The starting design was an 84-residue helical minibinder, modelled against a DUF1801 domain-containing protein from Pseudomonadota.

Target sequence: MNPKISDLKPDADGVTRLSGGNPQIAKGYGDEVVQNYIAALTGWQQREAKIIDSLITAAVPNVLKAVKWNSPMYAVTEHHYFTSFYAMKNYLKVGFFNGGQLVPAPPEPSKNPDVRYLHVTEAGFDHAQFSAWIKAAAQLPGEKM

Starting design: MSELLSELSREELEKLLKEALKEFGLSEDEKQAIYDIYKDAEGMTAKEFIKFIAKHKSNPAAYFLLQILDFIEYVLSKRRKKRR

The predicted pose of the binder on its target:
Amino acid sequence: MNPKISDLKPDADGVTRLSGGNPQIAKGYGDEVVQNYIAALTGWQQREAKIIDSLITAAVPNVLKAVKWNSPMYAVTEHHYFTSFYAMKNYLKVGFFNGGQLVPAPPEPSKNPDVRYLHVTEAGFDHAQFSAWIKAAAQLPGEKM
Amino acid sequence: MSELLSELSREELEKLLKEALKEFGLSEDEKQAIYDIYKDAEGMTAKEFIKFIAKHKSNPAAYFLLQILDFIEYVLSKRRKKRR
């Protein structure tokens, strides 16, 4: 049976939604635009996004930040992003551009074997492991845009 | 990883992506970058297009589309498991 749009369960108004709450913050560079994105989140998603941003900043103190593609993005050098996150309906999706090179690899696979994801739910996540992933991802060469 | 989206026609896949993209407040430049990828992939089947997107993950628009495709596949895979 082939997948269909109807397999993406529609909301009460009949519209199928993927995020249900990803803030539509205008793209920009710097910490302020990322903080604006986080401030537009609510509940446990805002709490966890604050932790994500704090752990990245602590692990990579001179990290460059942006909101692009409606998503906070983090880089060591301009235009070379190593991680980002999106607010999905039931989780925050953290993307690692070169996650396949991390040990252990973040849990969720991608159609590109170099890419891995972490799905952060209301239950939280392993902060020490996350910080280790961030430090390692920031050191990988070839994170070109 | 499941290849559920590879079974769609190219038209069906692009329609699904257009619906998903309505949830994102993309700038005109970002929309144009996605359009450019669609033009570069003209004539490709859904399977070929997905492979093309995945191969070019260092392009920001391709990476964005890859993340959306991976998310849709994840949701469809979970719903298919529940129905079994």
């Amino acid at each position: 049976m082939n997948p269909k749009i109807s397999d993406l369960k529609p909301d009460a108004d009949g519209v199928t939604r993927l995020s249900g709450g990803n803030p539509q913050i205008a793209k920009g560079y710097g910490d302020e635009v990322v903080q604006n994105y986080i401030a537009a989140l609510t509940g446990w998603q805002q709490r966890e996004a604050k932790i994500i941003d704090s752990l990245i900043t602590a692990a990579v103190p001179n990290v460059l930040k942006a909101v692009k593609w409606n998503s906070p993005m983090y880089a060591v050098t301009e235009h070379h992003y190593f991680t980002s996150f999106y607010a999905m309906k039931n989780y925050l999706k953290v993307g690692f551009f070169n996650g396949g090179q991390l040990v252990p690899a973040p849990p969720e696979p991608s159609k590109n074997p170099d890419v891995r994801y972490l799905h952060v739910t209301e239950a939280g996540f392993d902060h020490a492991q996350f910080s280790a992933w961030i430090k390692a991802a920031a050191q990988l060469p070839g994170e070109k845009m | 990883m499941s290849e559920l989206l590879s079974e769609l026609s190219r038209e069906e896949l692009e329609k699904l992506l257009k619906e998903a993209l309505k949830e994102f407040g993309l700038s005109e430049d970002e929309k144009q970058a996605i359009y450019d990828i669609y033009k570069d992939a003209e004539g490709m089947t859904a399977k070929e297009f997905i492979k093309f997107i995945a191969k070019h993950k260092s392009n920001p628009a391709a990476y964005f589309l890859l993340q959306i495709l991976d998310f849709i596949e994840y949701v469809l895979s979970k719903r298919r498991k529940k129905r079994r």

The binder's fourth helix lay across the target's strands, meeting Met88, Tyr91 and Tyr117. Several binder side chains gathered around target Trp69, others met the target loop carrying Lys111, and the first helix reached the target's N-terminal region. All structures and outcomes here were computed, not measured, and each outcome reflects how a structure prediction rated the variant's interface. Each round changed the parent sequence, meaning the best design up to that point.

Round 1 introduced P60M, which was predicted to disfavor complex formation relative to the parent sequence. Binder Pro60, at the start of helix 4, had rested against target Trp69 and Met145. The variant could not be placed reliably, so its contacts are unknown, but a flexible methionine may have been a poor substitute for the compact, rigid ring.

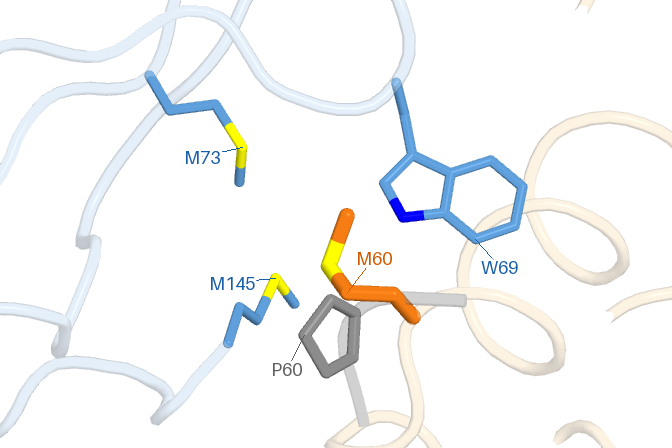
P60M near target Trp69 and Met145, with the old side chain in gray, the new one in orange and target residues in blue. Each close-up shows one of several predicted models, with close polar atoms joined by dashes; the description keeps to bonds found in a majority of the models.

Once A61M was in the sequence in round 2, predicted affinity was far lower. Binder Ala61 in helix 4 had also touched target Trp69, and no dependable binding mode remained. There was probably little room for more than a methyl group.

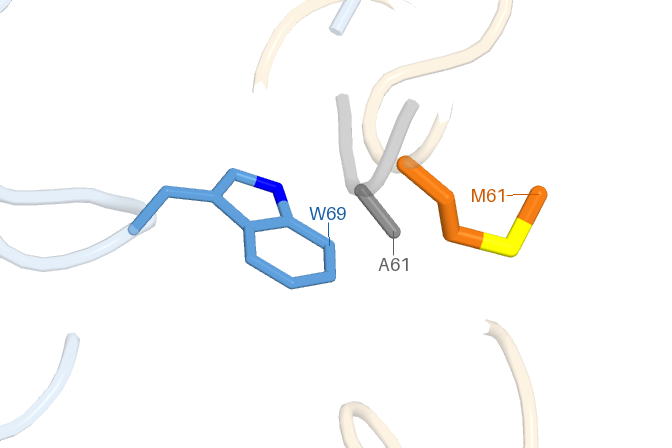
A61M beside target Trp69.

Applied to the parent sequence in round 3, F24R strongly disfavored modelled binding. Binder Phe24, in the loop after helix 1, had lain against target Asn70 and Tyr86. The variant's placement was uncertain, plausibly because a charged, flexible arginine could not reproduce that aromatic packing.

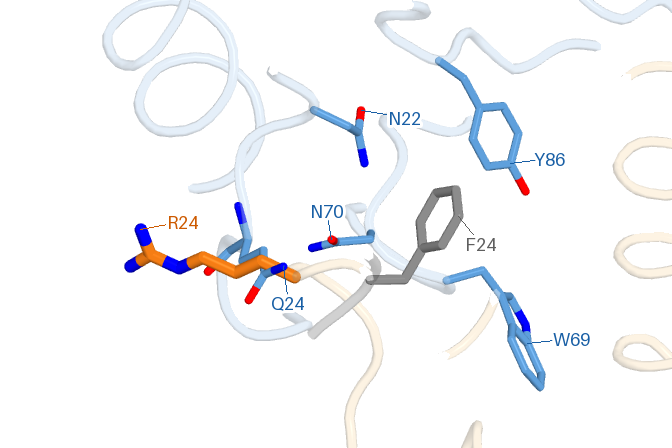
F24R laid onto the earlier pose, near target Trp69, Asn70 and Tyr86.

Round 4 tested K22Y with A54Y, and the computed verdict was highly detrimental. Binder Lys22 in helix 1 had no consistent target contact, whereas Ala54 in helix 3 sat against target Lys111 and made a backbone hydrogen bond to Asn112. No convincing complex emerged. Crowding at position 54 is a reasonable guess, but the changes were not separated.

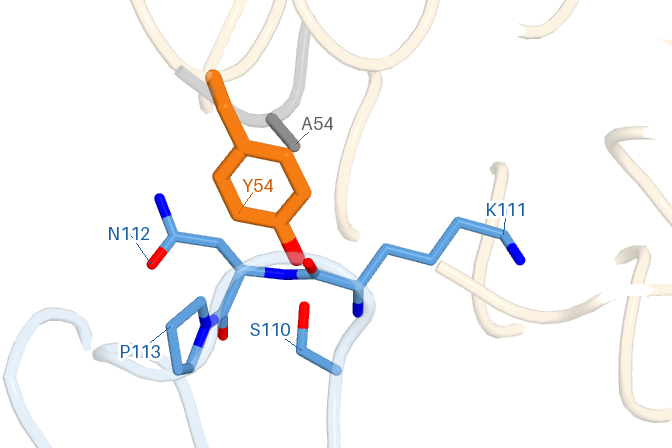
A54Y laid onto the earlier pose, near target Lys111 and Asn112.

In round 5 the binder was changed by E30D and F64L, and severe impairment of predicted binding followed. Binder Glu30 in helix 2 and Phe64 in helix 4 had both touched target Trp69, with Glu30 also hydrogen bonding to its backbone. The variant had no reliable pose, and either smaller side chain might have fallen short of the tryptophan.

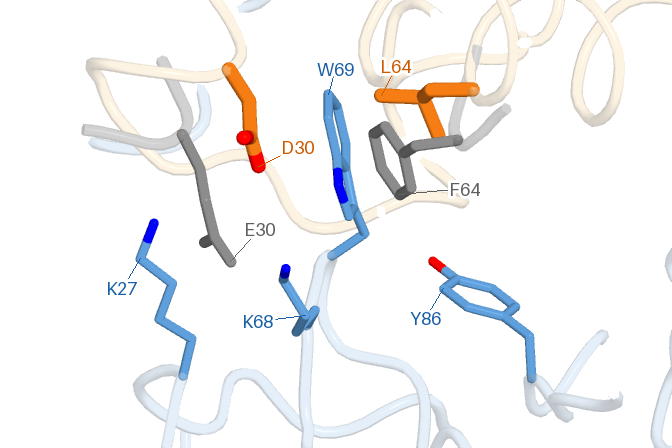
E30D and F64L near target Lys27, Trp69 and Tyr86.

In the D70Q variant of round 6, modelled recognition of the target was far poorer than in the parent sequence. Binder Asp70 in helix 4 had hydrogen bonded to target Ser110, Tyr117 and the backbone of Lys111. Glutamine left the docking unresolved, suggesting that this network needed a short, charged carboxylate.

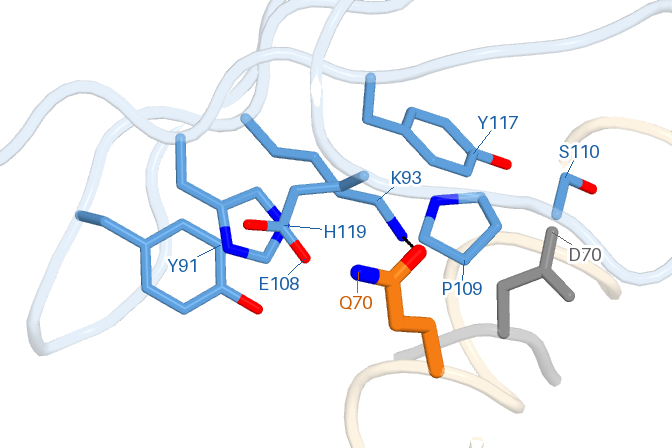
D70Q near target Lys93, Ser110 and Tyr117.

Round 7 combined E23S and D70Y, which were predicted to disfavor complex formation sharply. Binder Glu23, in the loop after helix 1, had hydrogen bonded to the backbone of target Leu18 and Ser19. Serine may have been too short for this, and tyrosine too bulky for the Asp70 site. With no trustworthy pose, the blame could not be divided.

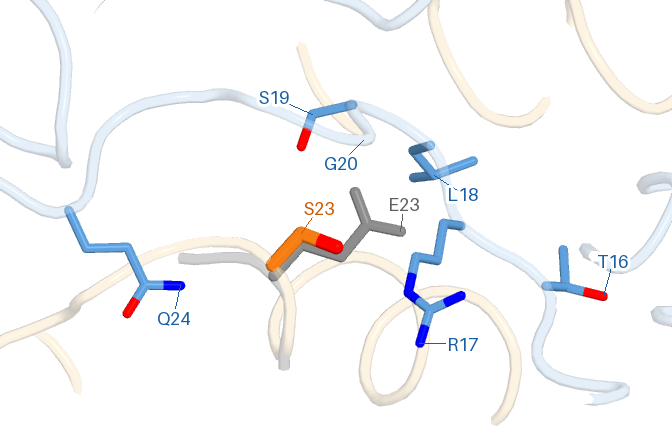
E23S laid onto the earlier pose, near target Leu18, Ser19 and Gln24.

With E23N and A54H in the sequence in round 8, expected affinity was much lower. The binder again lacked a well-defined position. Asparagine may not have reached the backbone of target Leu18 and Ser19, or histidine may have crowded target Lys111 and Asn112.

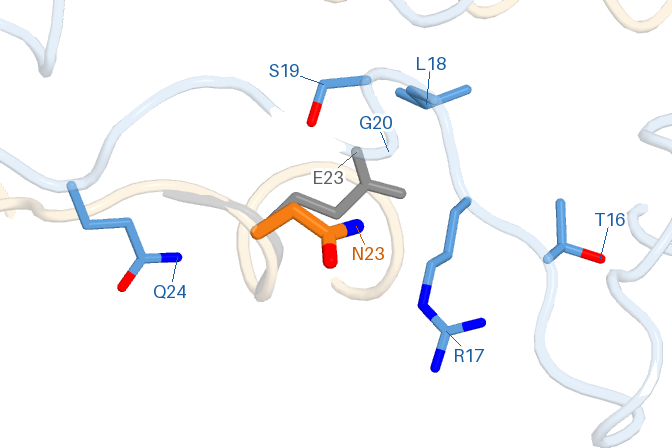
E23N laid onto the earlier pose, near target Leu18, Ser19 and Gln24.

Applied together in round 9, L5I and D40Q favored predicted binding. In the binder's N-terminal loop, Leu5 had only grazed target Pro3, whereas Ile5 settled against target Lys111, perhaps on the nonpolar part of its side chain. Binder position 40 in helix 2 made no lasting contact before or after, though an indirect contribution remained possible. Both changes entered the parent sequence.

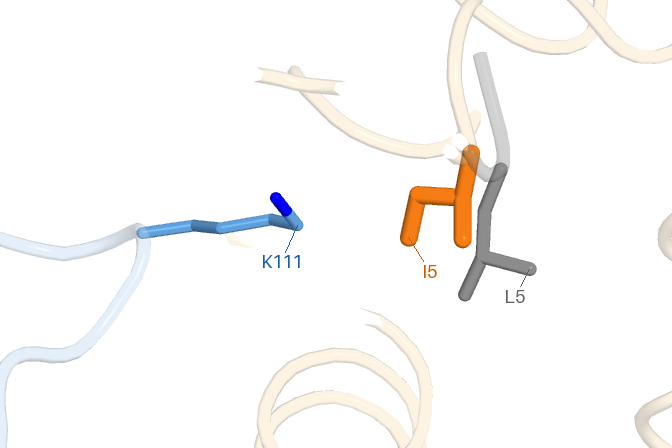
L5I beside target Lys111.

Round 10 tested D70K, and the computed verdict was strongly detrimental. No reliable complex was found. Lysine cannot accept hydrogen bonds as aspartate does, and its positive charge probably suited the site around target Ser110, Lys111 and Tyr117 poorly.

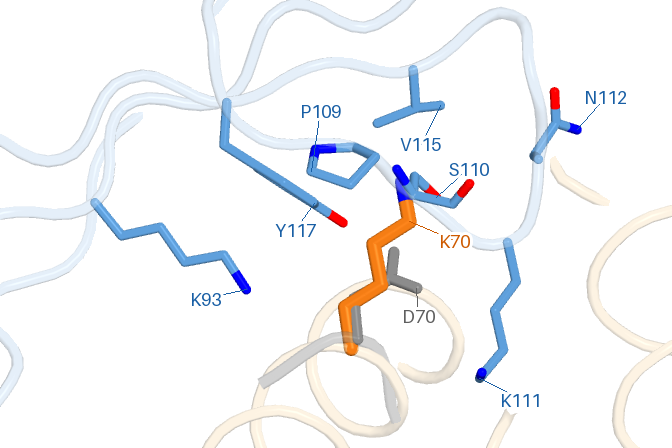
D70K laid onto the earlier pose, near target Lys93, Ser110, Lys111 and Tyr117.

In round 11 the binder received L8I and E23K, and predicted binding was greatly impaired. Binder loop position 8 lost its faint contact with target Pro3. Lys23 still touched target Leu18 but lacked the hydrogen bonds Glu23 had made to target Ser19 and Gln24. The pose shifted, and binder Phe24 and Gly25 let go of target Asn70. New salt bridges to target Lys111 and Asp114 evidently did not compensate. Charge reversal is the likelier cause, though it was not tested alone.

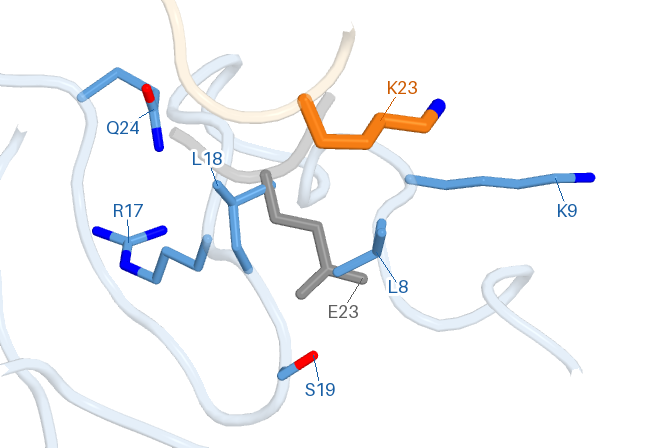
E23K near target Arg17, Leu18, Ser19 and Gln24.

In the E19I variant of round 12, modelled recognition improved over the parent sequence. Binder Glu19 in helix 1 had touched only target Ile5, while isoleucine also reached Thr16 and Arg17. Broader nonpolar packing may explain the gain, although other contacts moved too: binder Lys57 gave up target Asn98, Val115 and Glu143 and formed a salt bridge with Asp114. The change was kept.

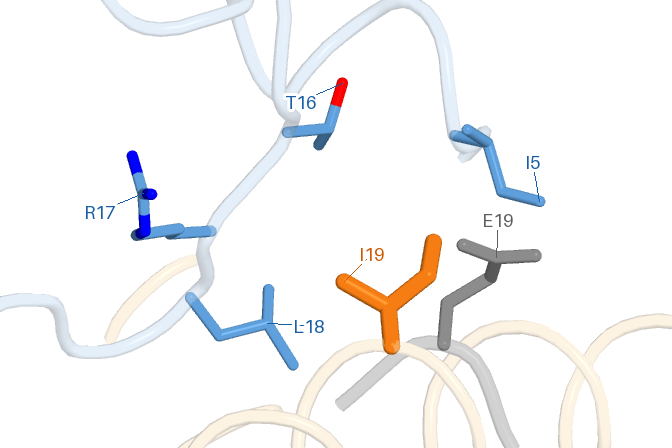
E19I near target Ile5, Thr16 and Arg17.

Round 13 paired H56R with Y63F, which were predicted to favor complex formation. Binder loop position 56 had no steady partner in either form. In helix 4, Tyr63 had been touching target Glu143 and Met145, and Phe63 added Phe97 and Val115. Losing the hydroxyl may have let the ring sit better in this largely nonpolar patch, though neither change was isolated. Binder Lys57 gained hydrogen bonds to target Phe97 and Asn98, while binder Ile19 and Glu23 lost some contacts. Both changes were carried forward.

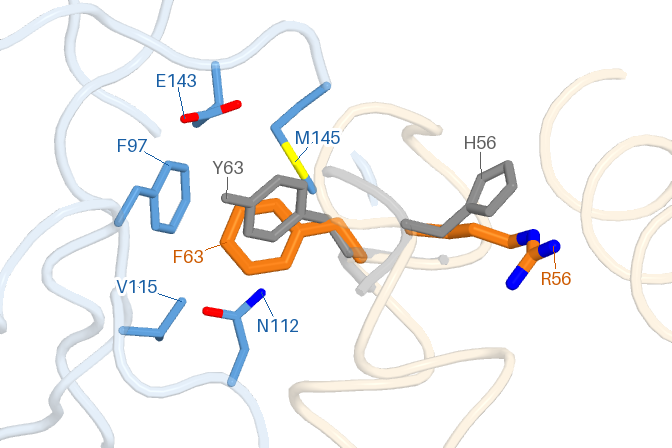
Y63F and H56R, with target Phe97, Val115, Glu143 and Met145.

Once I50Q was in the sequence in round 14, predicted affinity was far lower. Binder Ile50 in helix 3 had packed against target Lys111, which glutamine scarcely brushed. Binder Ile5 and Glu73 also lost their packing on that lysine, suggesting that the isoleucine supported a small cluster around it.

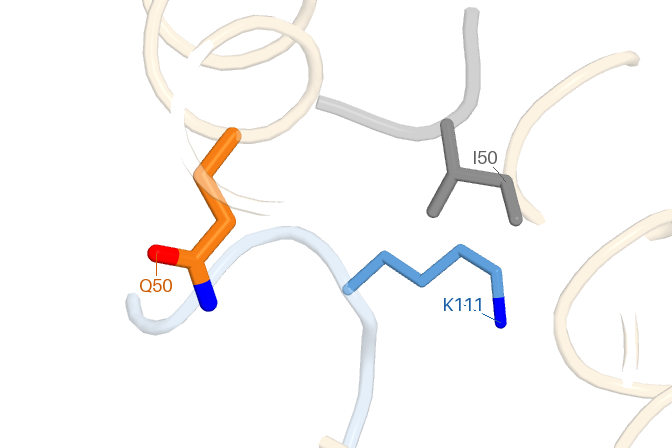
I50Q beside target Lys111, with the old binder laid onto the new pose.

Applied in round 15, E3N and R83A were about neutral for predicted binding. Near the binder's N-terminus, Asn3 hydrogen bonded to target Lys111, which Glu3 had hardly touched. Position 83 in the binder's tail had no consistent contact either way. The new bond brought no evident benefit, and the parent sequence stayed as it was.

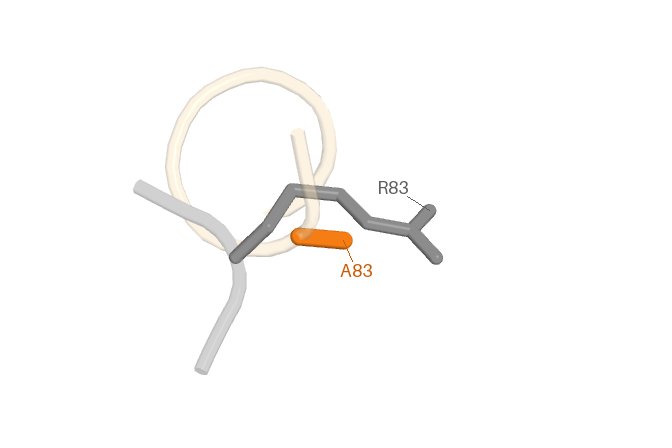
R83A, with no target residue close enough to be drawn.

Round 16 tested F63M, and the computed verdict was essentially inconsequential. Methionine kept the contacts with target Phe97, Val115 and Met145 but lost Glu143, so an aromatic ring appeared dispensable here. The change was not kept.

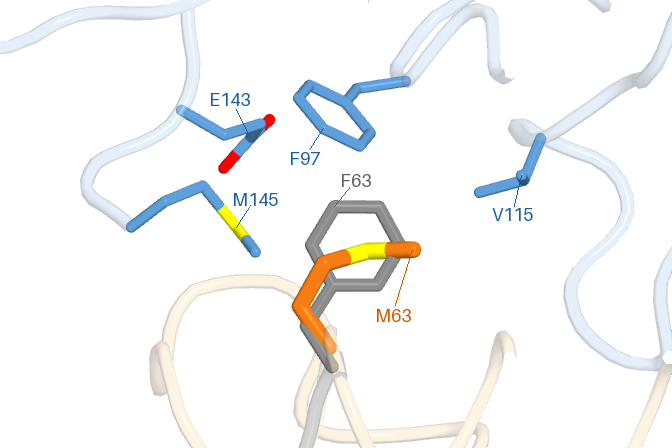
F63M near target Phe97, Val115, Glu143 and Met145.

In round 17 the binder was changed by F63L and L76K, with little net effect on predicted binding. Leu63 held target Phe97, Glu143 and Met145 but not Val115. Further along helix 4, Lys76 lost the contact that Leu76 had made with target Leu8. Both losses seemed tolerable, and neither change was retained.

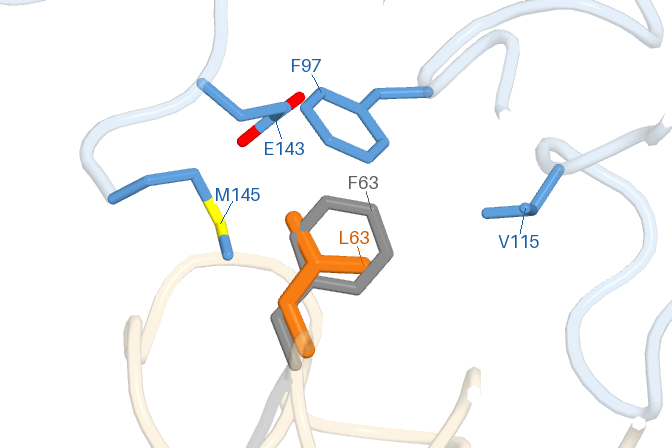
F63L near target Phe97, Val115, Glu143 and Met145.

The best design overall came from round 13 and carried L5I, E19I, D40Q, H56R and Y63F. It was predicted to bind far better than the starting design, with a confidently modelled interface.

Final design: MSELISELSREELEKLLKIALKEFGLSEDEKQAIYDIYKQAEGMTAKEFIKFIAKRKSNPAAFFLLQILDFIEYVLSKRRKKRR

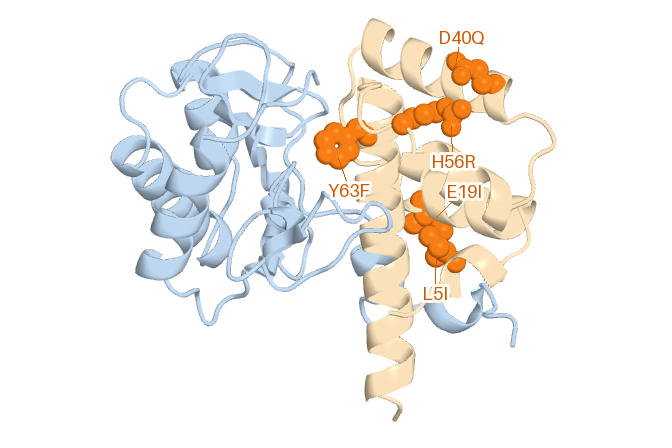
The final complex, with the target in pale blue, the binder in pale orange and side chains that differ from the start as orange spheres.

For this target, the predictions favored a close fit around target Trp69 and along the target's Ser110 to Asn112 loop. At the tryptophan, that meant compact binder residues Pro60 and Ala61, with Glu30 and Phe64, which were tested only as a pair. At the loop, it meant binder Asp70 for hydrogen bonding, nonpolar Ile50 and probably a small residue at 54. The loop after binder helix 1 did best with aromatic Phe24 and, on the evidence of paired changes, Glu23.

Predicted gains accompanied isoleucine at binder positions 5 and 19 and phenylalanine at 63, where methionine did about as well, as did leucine alongside L76K. Of these gains only E19I was isolated, and its contacts did not persist in the final model. The predictions argued against added bulk beside target Trp69, polar or charged replacements for binder Phe24 and Ile50, and giving up the carboxylate at binder position 70 or, less certainly, at 23.